The target was a C-type lectin domain-containing protein from a laurasiatherian mammal, and the sequence used may represent a single domain: GSLQETTTSLKAEVENHKRDTCCPVNWLEFEGSCYWFSRSGETWPEAEKHCRLENAHLVVVNSREEENFVQEHIGSLQVWMGLSDAEGAWKWVDGTDYATNFKNWRPGQPDDWHGHGLGGGEDCAHFHPDGWNDDVCQRPYRWVCEARLGVAG

The starting design was a 67-residue minibinder that faced the target with two helices: QMTDQELFLKYMRVWKERKAAREARRAARGPGAPPTEQDLEEEDEDQEMNQHAHEVYERIKAAARAQ

A model of the two together, with the target as the first chain:
Amino acid sequence: GSLQETTTSLKAEVENHKRDTCCPVNWLEFEGSCYWFSRSGETWPEAEKHCRLENAHLVVVNSREEENFVQEHIGSLQVWMGLSDAEGAWKWVDGTDYATNFKNWRPGQPDDWHGHGLGGGEDCAHFHPDGWNDDVCQRPYRWVCEARLGVAG
Amino acid sequence: QMTDQELFLKYMRVWKERKAAREARRAARGPGAPPTEQDLEEEDEDQEMNQHAHEVYERIKAAARAQ
Repeated sequence: GSLQETTTSLKAEVENHKRDTCCPVNWLEFEGSCYWFSRSGETWPEAEKHCRLENAHLVVVNSREEENFVQEHIGSLQVWMGLSDAEGAWKWVDGTDYATNFKNWRPGQPDDWHGHGLGGGEDCAHFHPDGWNDDVCQRPYRWVCEARLGVAG
Repeated sequence: QMTDQELFLKYMRVWKERKAAREARRAARGPGAPPTEQDLEEEDEDQEMNQHAHEVYERIKAAARAQ
């Protein structure tokens, strides 16, 4: 393989990636990502598992604009996002750094209240009309999956 | 009369039971069977129940913080 052949192969790979830039049926496109909004409720772990089976993950909110987009499509419902503290610290499911990333917690949240053993000791984050709230991960909520364009499915 | 904690636990238990029943019915119809009209109606009812359960849980948290 010459350098020219290598360059041609890389160009072909870029063109193939560009051809896969449409979101699947029933997924919505926003700023380079595809989003799927569930119609049923699941616990946080089962919701994330569902997303992973679709080559996606629970939504990771990186900006006010993304927050607004999701909120517009969920109305006043509480909906799981890809943020949990199951490993002792808040972590986004895709590895986005929590400390430096966008945050939109409701006043007084997160709190580490688990109350009388209603669920495990794990907290997970969900959308609320006025910001994010933490809740017991075993509660059933609807959820939103996110994937980059050309990855979902 | 139920306390808020008992009510919350009842909502969680009822949801789990209803979900398991839906899954069993769908499994009996074969892999990948679409939800029936009954399944969809139950999902809507569960969403409303889960919204009420959320409100109960928030009351429990608020009461605990006030102490």

The site consisted mostly of loops, including the target's Arg39 to Glu42, Ser76 to Gln78, much of Arg106 to Glu122, and Gln138 to Arg142, together with the strand residues His126, Asn133 and Asp135. Every structure and outcome below reflects how a structure prediction model saw the interface, and none was measured in a laboratory.

Variant 1 combined F8Y, K19R, N50W and A53E, and was predicted to improve binding greatly over the starting design. On helix 1, Tyr8 kept the packing against the target's Leu118 and Arg139 and added a hydrogen bond to the Gln138 backbone, while Arg19 preserved the salt bridge to target Glu42. On helix 2, Trp50 covered the target's Arg139 and Pro140, where asparagine had met only the proline, and Glu53 formed a salt bridge with Arg139, which alanine had scarcely reached. A broad ring and a carboxylate plausibly suited this arginine, although no swap was isolated. All four were carried forward.

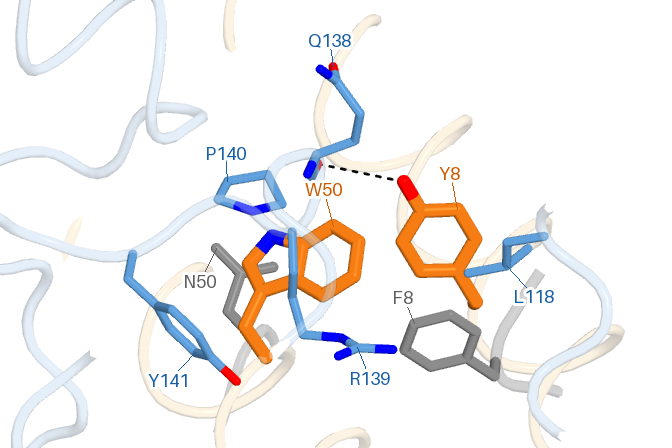
F8Y and N50W are shown near target Leu118, Arg139 and Pro140, with old side chains in gray, new ones in orange and target residues in blue. Here and below, any dashes link polar atoms that lie close in one sampled model; the description keeps to bonds found in a majority of the models.

Variant 2, with D4N and A64L, left predicted binding about the same. Binder position 4 traded a salt bridge with target Arg139 for packing and a backbone hydrogen bond at His116, and Leu64 rested more fully on target Trp113 than alanine had. Gains and losses may have cancelled, and neither swap was kept.

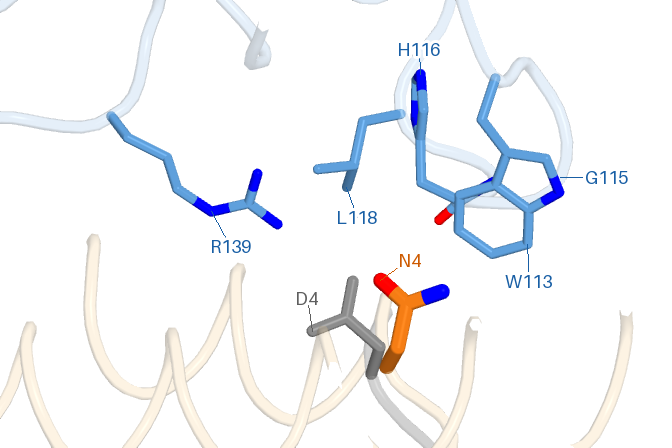
D4N is shown with target His116 and Arg139.

In variant 3, D44R and K61M made the design far less likely to bind, by the model. Binder Asp44 had formed salt bridges with the target's Arg39 and Arg142, and Lys61 with its Asp111 and Glu122. The variant could not be placed reliably, but putting a positive charge beside arginines and removing one beside carboxylates probably spoiled the charge match.

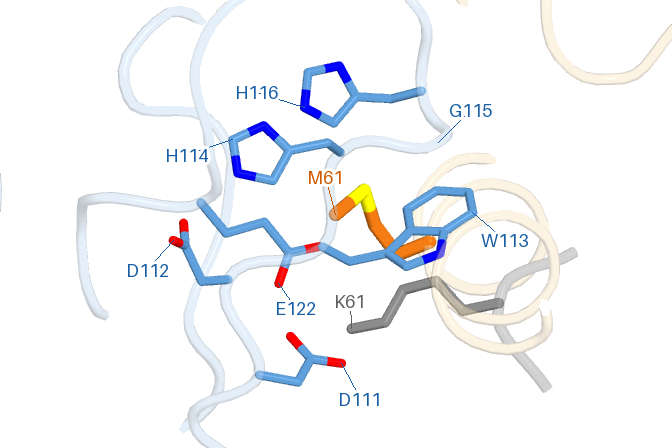
K61M is superimposed on the earlier design's pose, near target Asp111, Trp113 and Glu122.

W50R and Y57K, in variant 4, were predicted to impair binding severely. The swaps removed the binder's tryptophan from target Arg139 and Pro140, along with a tyrosine that had lain against Trp113 and His116 and hydrogen-bonded to Glu122. No dependable pose emerged, so repulsion between the new Arg50 and target Arg139 remained only a possible cause.

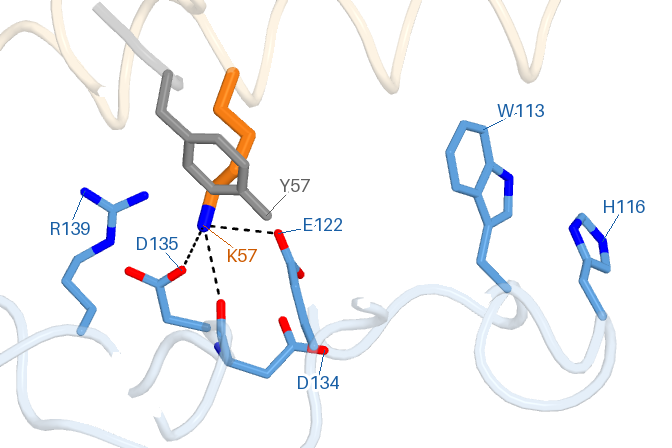
Y57K is shown among target Trp113, His116 and Glu122.

Variant 5 carried E43A, Q47N, E58I and R65Y, and the model rated it much less likely to bind. Binder Glu43 had touched target Ser40, Gln47 had met the target's Leu77, Arg142 and Gln78 backbone, and Arg65 had paired with target Asp111. Binder Glu58 had made only a glancing contact. With the new arrangement uncertain, the loss could not be assigned among these polar side chains.

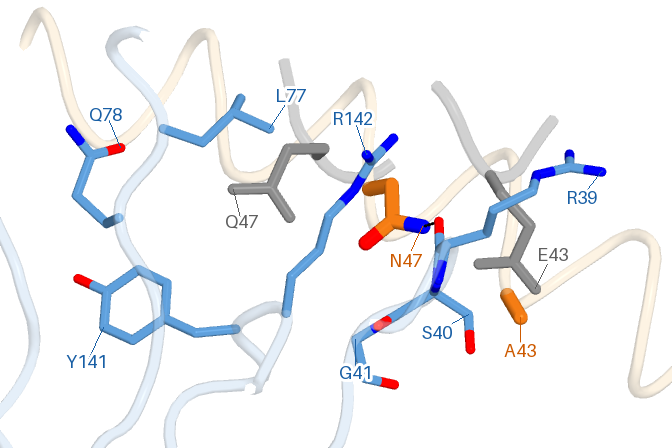
Q47N and E43A are shown near target Ser40, Leu77 and Arg142.

Variant 6 introduced Y8S, L40M, Q51N and R65H, which were predicted to impair binding. The small Ser8 still touched target Leu118 and found the His116 backbone, but no longer reached Gln138 or Arg139. Met40 only grazed target Arg39, on which leucine had rested, and His65 lost the salt bridge to target Asp111. Binder position 51 stayed marginal. Reduced packing and the missing charge pair may both have mattered.

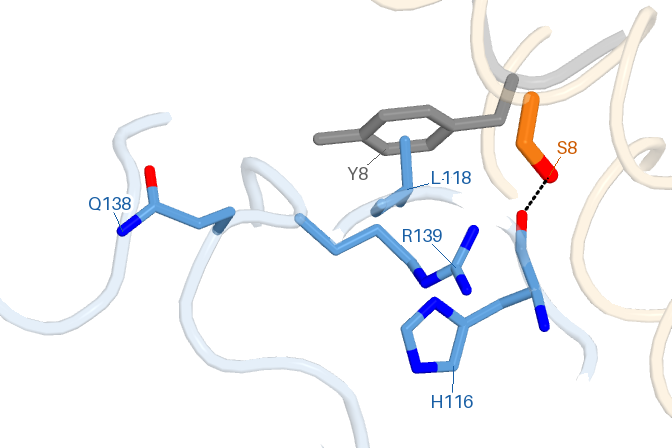
Y8S is shown with target His116, Leu118 and Arg139.

With E43Y and Y57R, variant 7 was more likely to bind, by the model. Tyr43 extended the contact at target Ser40 to Arg39. Binder position 57 left the target's Trp113, His116 and Glu122 to form a salt bridge with Asp135, while lying against the like-charged Arg139. The new pairing may have outweighed that repulsion, though the swaps were not separated. This became the best design so far.

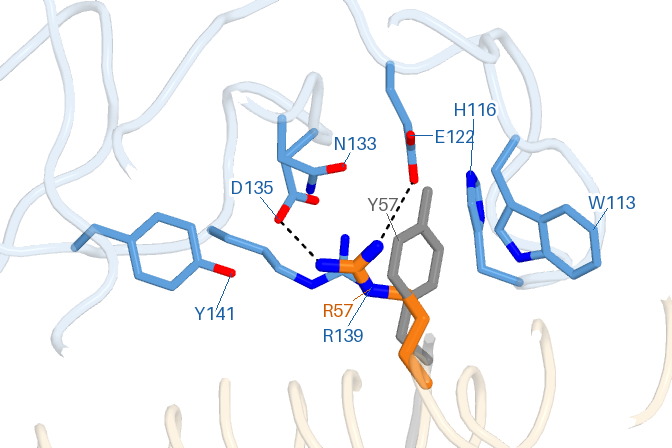
Y57R is shown among target Trp113, Glu122, Asp135 and Arg139.

For variant 8, comprising Q5L, Q47E, E53P and I60F, the prediction was greatly impaired binding. Binder Gln5 had hydrogen-bonded to the target's Gly117 backbone, Gln47 had rested on its Leu77 and Arg142, and Glu53 had paired with its Arg139, whereas Ile60 had hardly engaged. The model settled on no clear pose. Proline removed a charge and may also have distorted helix 2.

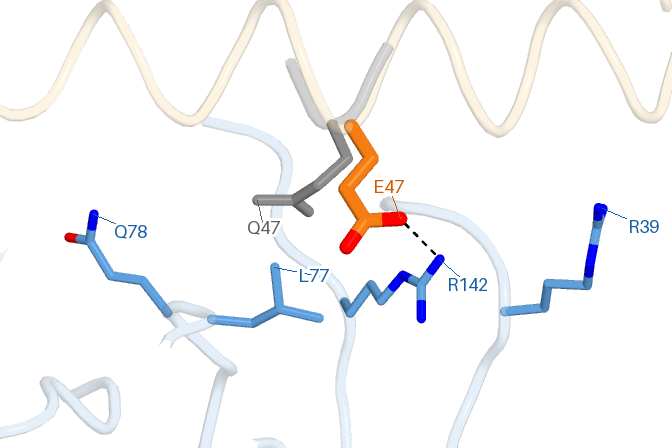
Q47E is shown near target Leu77 and Arg142.

Variant 9 paired W50R with H54F and was far less likely to bind, according to the model. Arg50 lay against the target's Pro140 and Tyr141 but brought its positive charge close to Arg139. Phe54 packed against target Arg106 and His128, replacing histidine's contact with Gln78 and hydrogen bond to His128. Exchanging a broad aromatic surface for a repelling charge offered a plausible explanation.

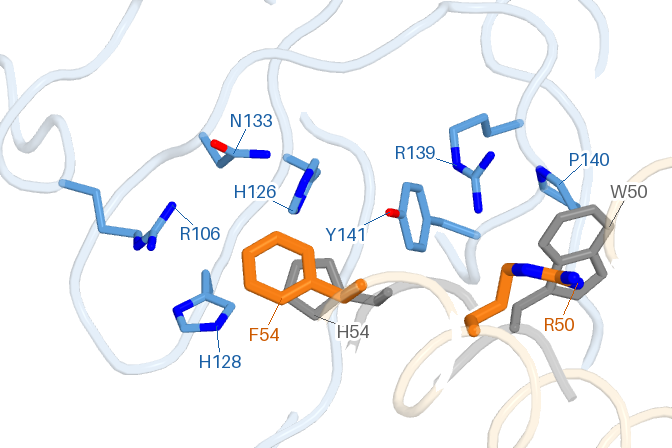
W50R and H54F are shown with target His128, Arg139 and Pro140.

W50R recurred with E53D in variant 10, and the pair was predicted to impair binding sharply. No trustworthy pose was obtained. The tryptophan's packing on target Pro140 was forfeited, and the shorter Asp53 may have reached target Arg139 less easily than glutamate had.

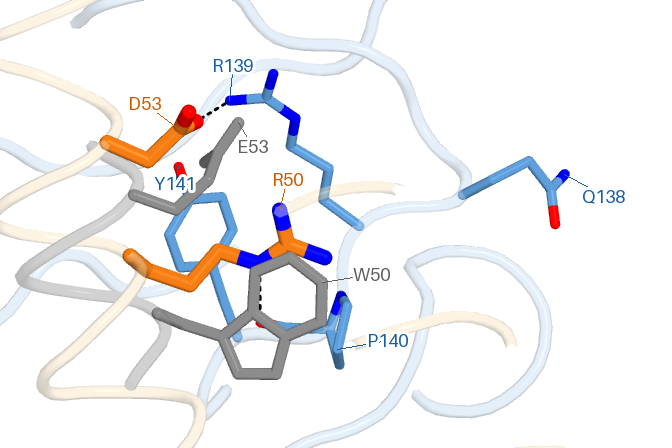
W50R and E53D are shown beside target Arg139 and Pro140.

Variant 11 combined the reversion Y43E with H54F and was predicted to improve binding. Glu43 gave up tyrosine's contact with target Arg39, which binder Leu40 took over, and hydrogen-bonded to the target's Gly41 backbone. Phe54 lay against target Gln78 and His128, suggesting that ring packing could replace histidine's hydrogen bond and that Arg50 had been the likelier problem in variant 9. Both swaps entered the best design so far.

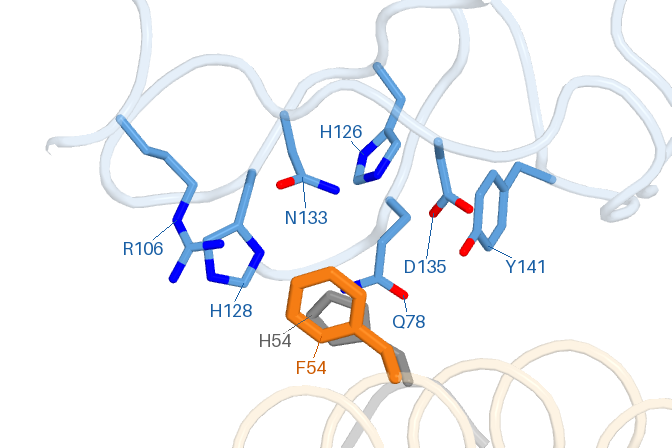
H54F is shown near target Gln78, Arg106 and His128.

R57V and R65A made variant 12 less likely to bind, by the model. Val57 lost arginine's salt bridge to target Asp135 and hydrogen bond to Tyr141, and Ala65 lost the salt bridge to target Asp111. Short, nonpolar side chains apparently offered little to this acidic region.

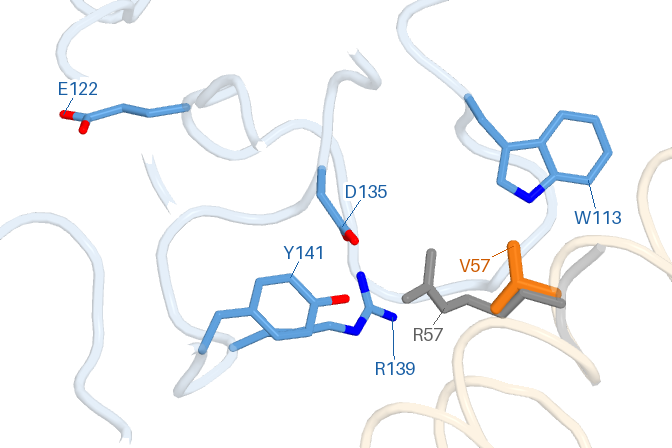
R57V is shown with target Asp135, Arg139 and Tyr141.

Variant 13, bearing L40A and E43Q, was predicted to impair binding. Ala40 scarcely reached target Arg39, and Gln43 stayed on target Ser40 without the hydrogen bond to Gly41. Either loss could have contributed, although variant 7 had done without both contacts, perhaps because its Tyr43 covered the arginine.

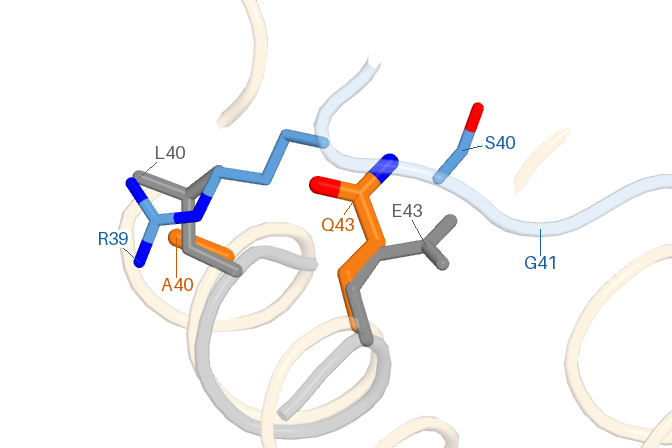
E43Q and L40A are shown beside target Arg39, Ser40 and Gly41.

Variant 14 restored starting residues through Y8F, R19K, E53A and R57Y, and the model judged it less likely to bind. Binder Phe8 and Lys19 kept most of the earlier contacts. Ala53, however, lost the salt bridge to target Arg139, and Tyr57 left target Asp135 for Trp113, Glu122 and the Asp134 backbone. The lost charge pairs on helix 2 seemed the likelier cause.

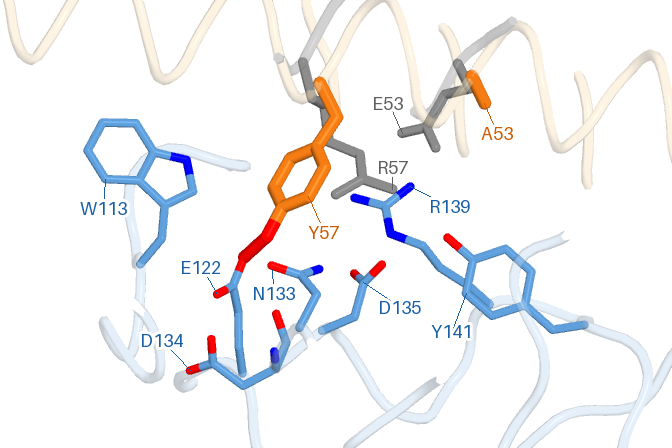
R57Y and E53A are shown among target Trp113, Asp135 and Arg139.

In variant 15, D4H, W15R, Q47W and A64V were predicted to impair binding greatly. Binder Asp4 had touched target His116, Trp15 had lain across the target's Glu42 and Pro140, and Gln47 had met its Leu77, while Ala64 had been peripheral. Losing a large ring at position 15 or crowding one into position 47 might have been responsible, but the pose was too uncertain to tell.

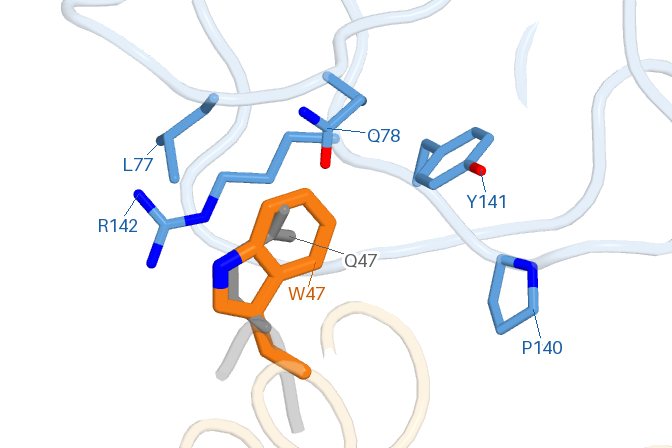
Q47W is shown near target Leu77, Gln78 and Arg142.

Variant 16, with R19K and W50E, was far less likely to bind, by the model, and yielded no reliable placement. Lysine at binder position 19 had paired with target Glu42 in earlier designs, so suspicion fell on Glu50. Its charge should have suited target Arg139, which suggested that tryptophan's broad surface mattered more here than an opposite charge.

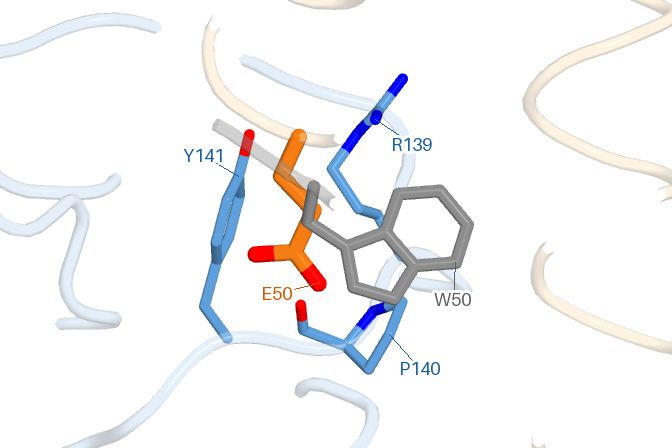
W50E is shown with target Arg139, Pro140 and Tyr141.

The best design overall was variant 11: QMTDQELYLKYMRVWKERRAAREARRAARGPGAPPTEQDLEEEDEDQEMWQHEFEVRERIKAAARAQ

It differed from the start by F8Y, K19R, N50W, A53E, H54F and Y57R. The model placed it confidently and rated it far more likely to bind than the starting design.

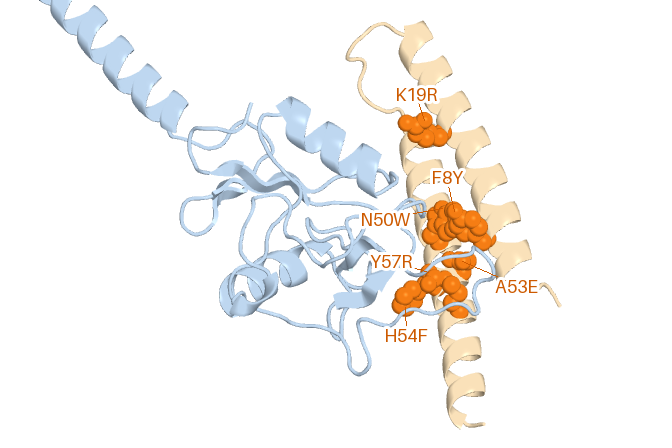
The final complex is shown with the target in pale blue, the binder in pale orange and side chains that differ from the start as orange spheres.

Although swaps were always tested in groups, the predictions favored surrounding the target's Arg139 and Pro140 with aromatic side chains at binder positions 8, 15 and 50 and a glutamate at 53. They also favored matched charges along helix 2, with Asp44 facing target Arg39 and Arg142, and Arg57, Lys61 and Arg65 facing target Asp135, Glu122 and Asp111, respectively. The binder's Gln5, Arg19, Leu40, Glu43, Gln47 and Phe54 supplied further polar contacts and packing. The predictions argued against a charged residue at position 50, reversing or removing the paired charges on helix 2, putting proline within that helix, and shrinking the side chains at positions 8 and 40.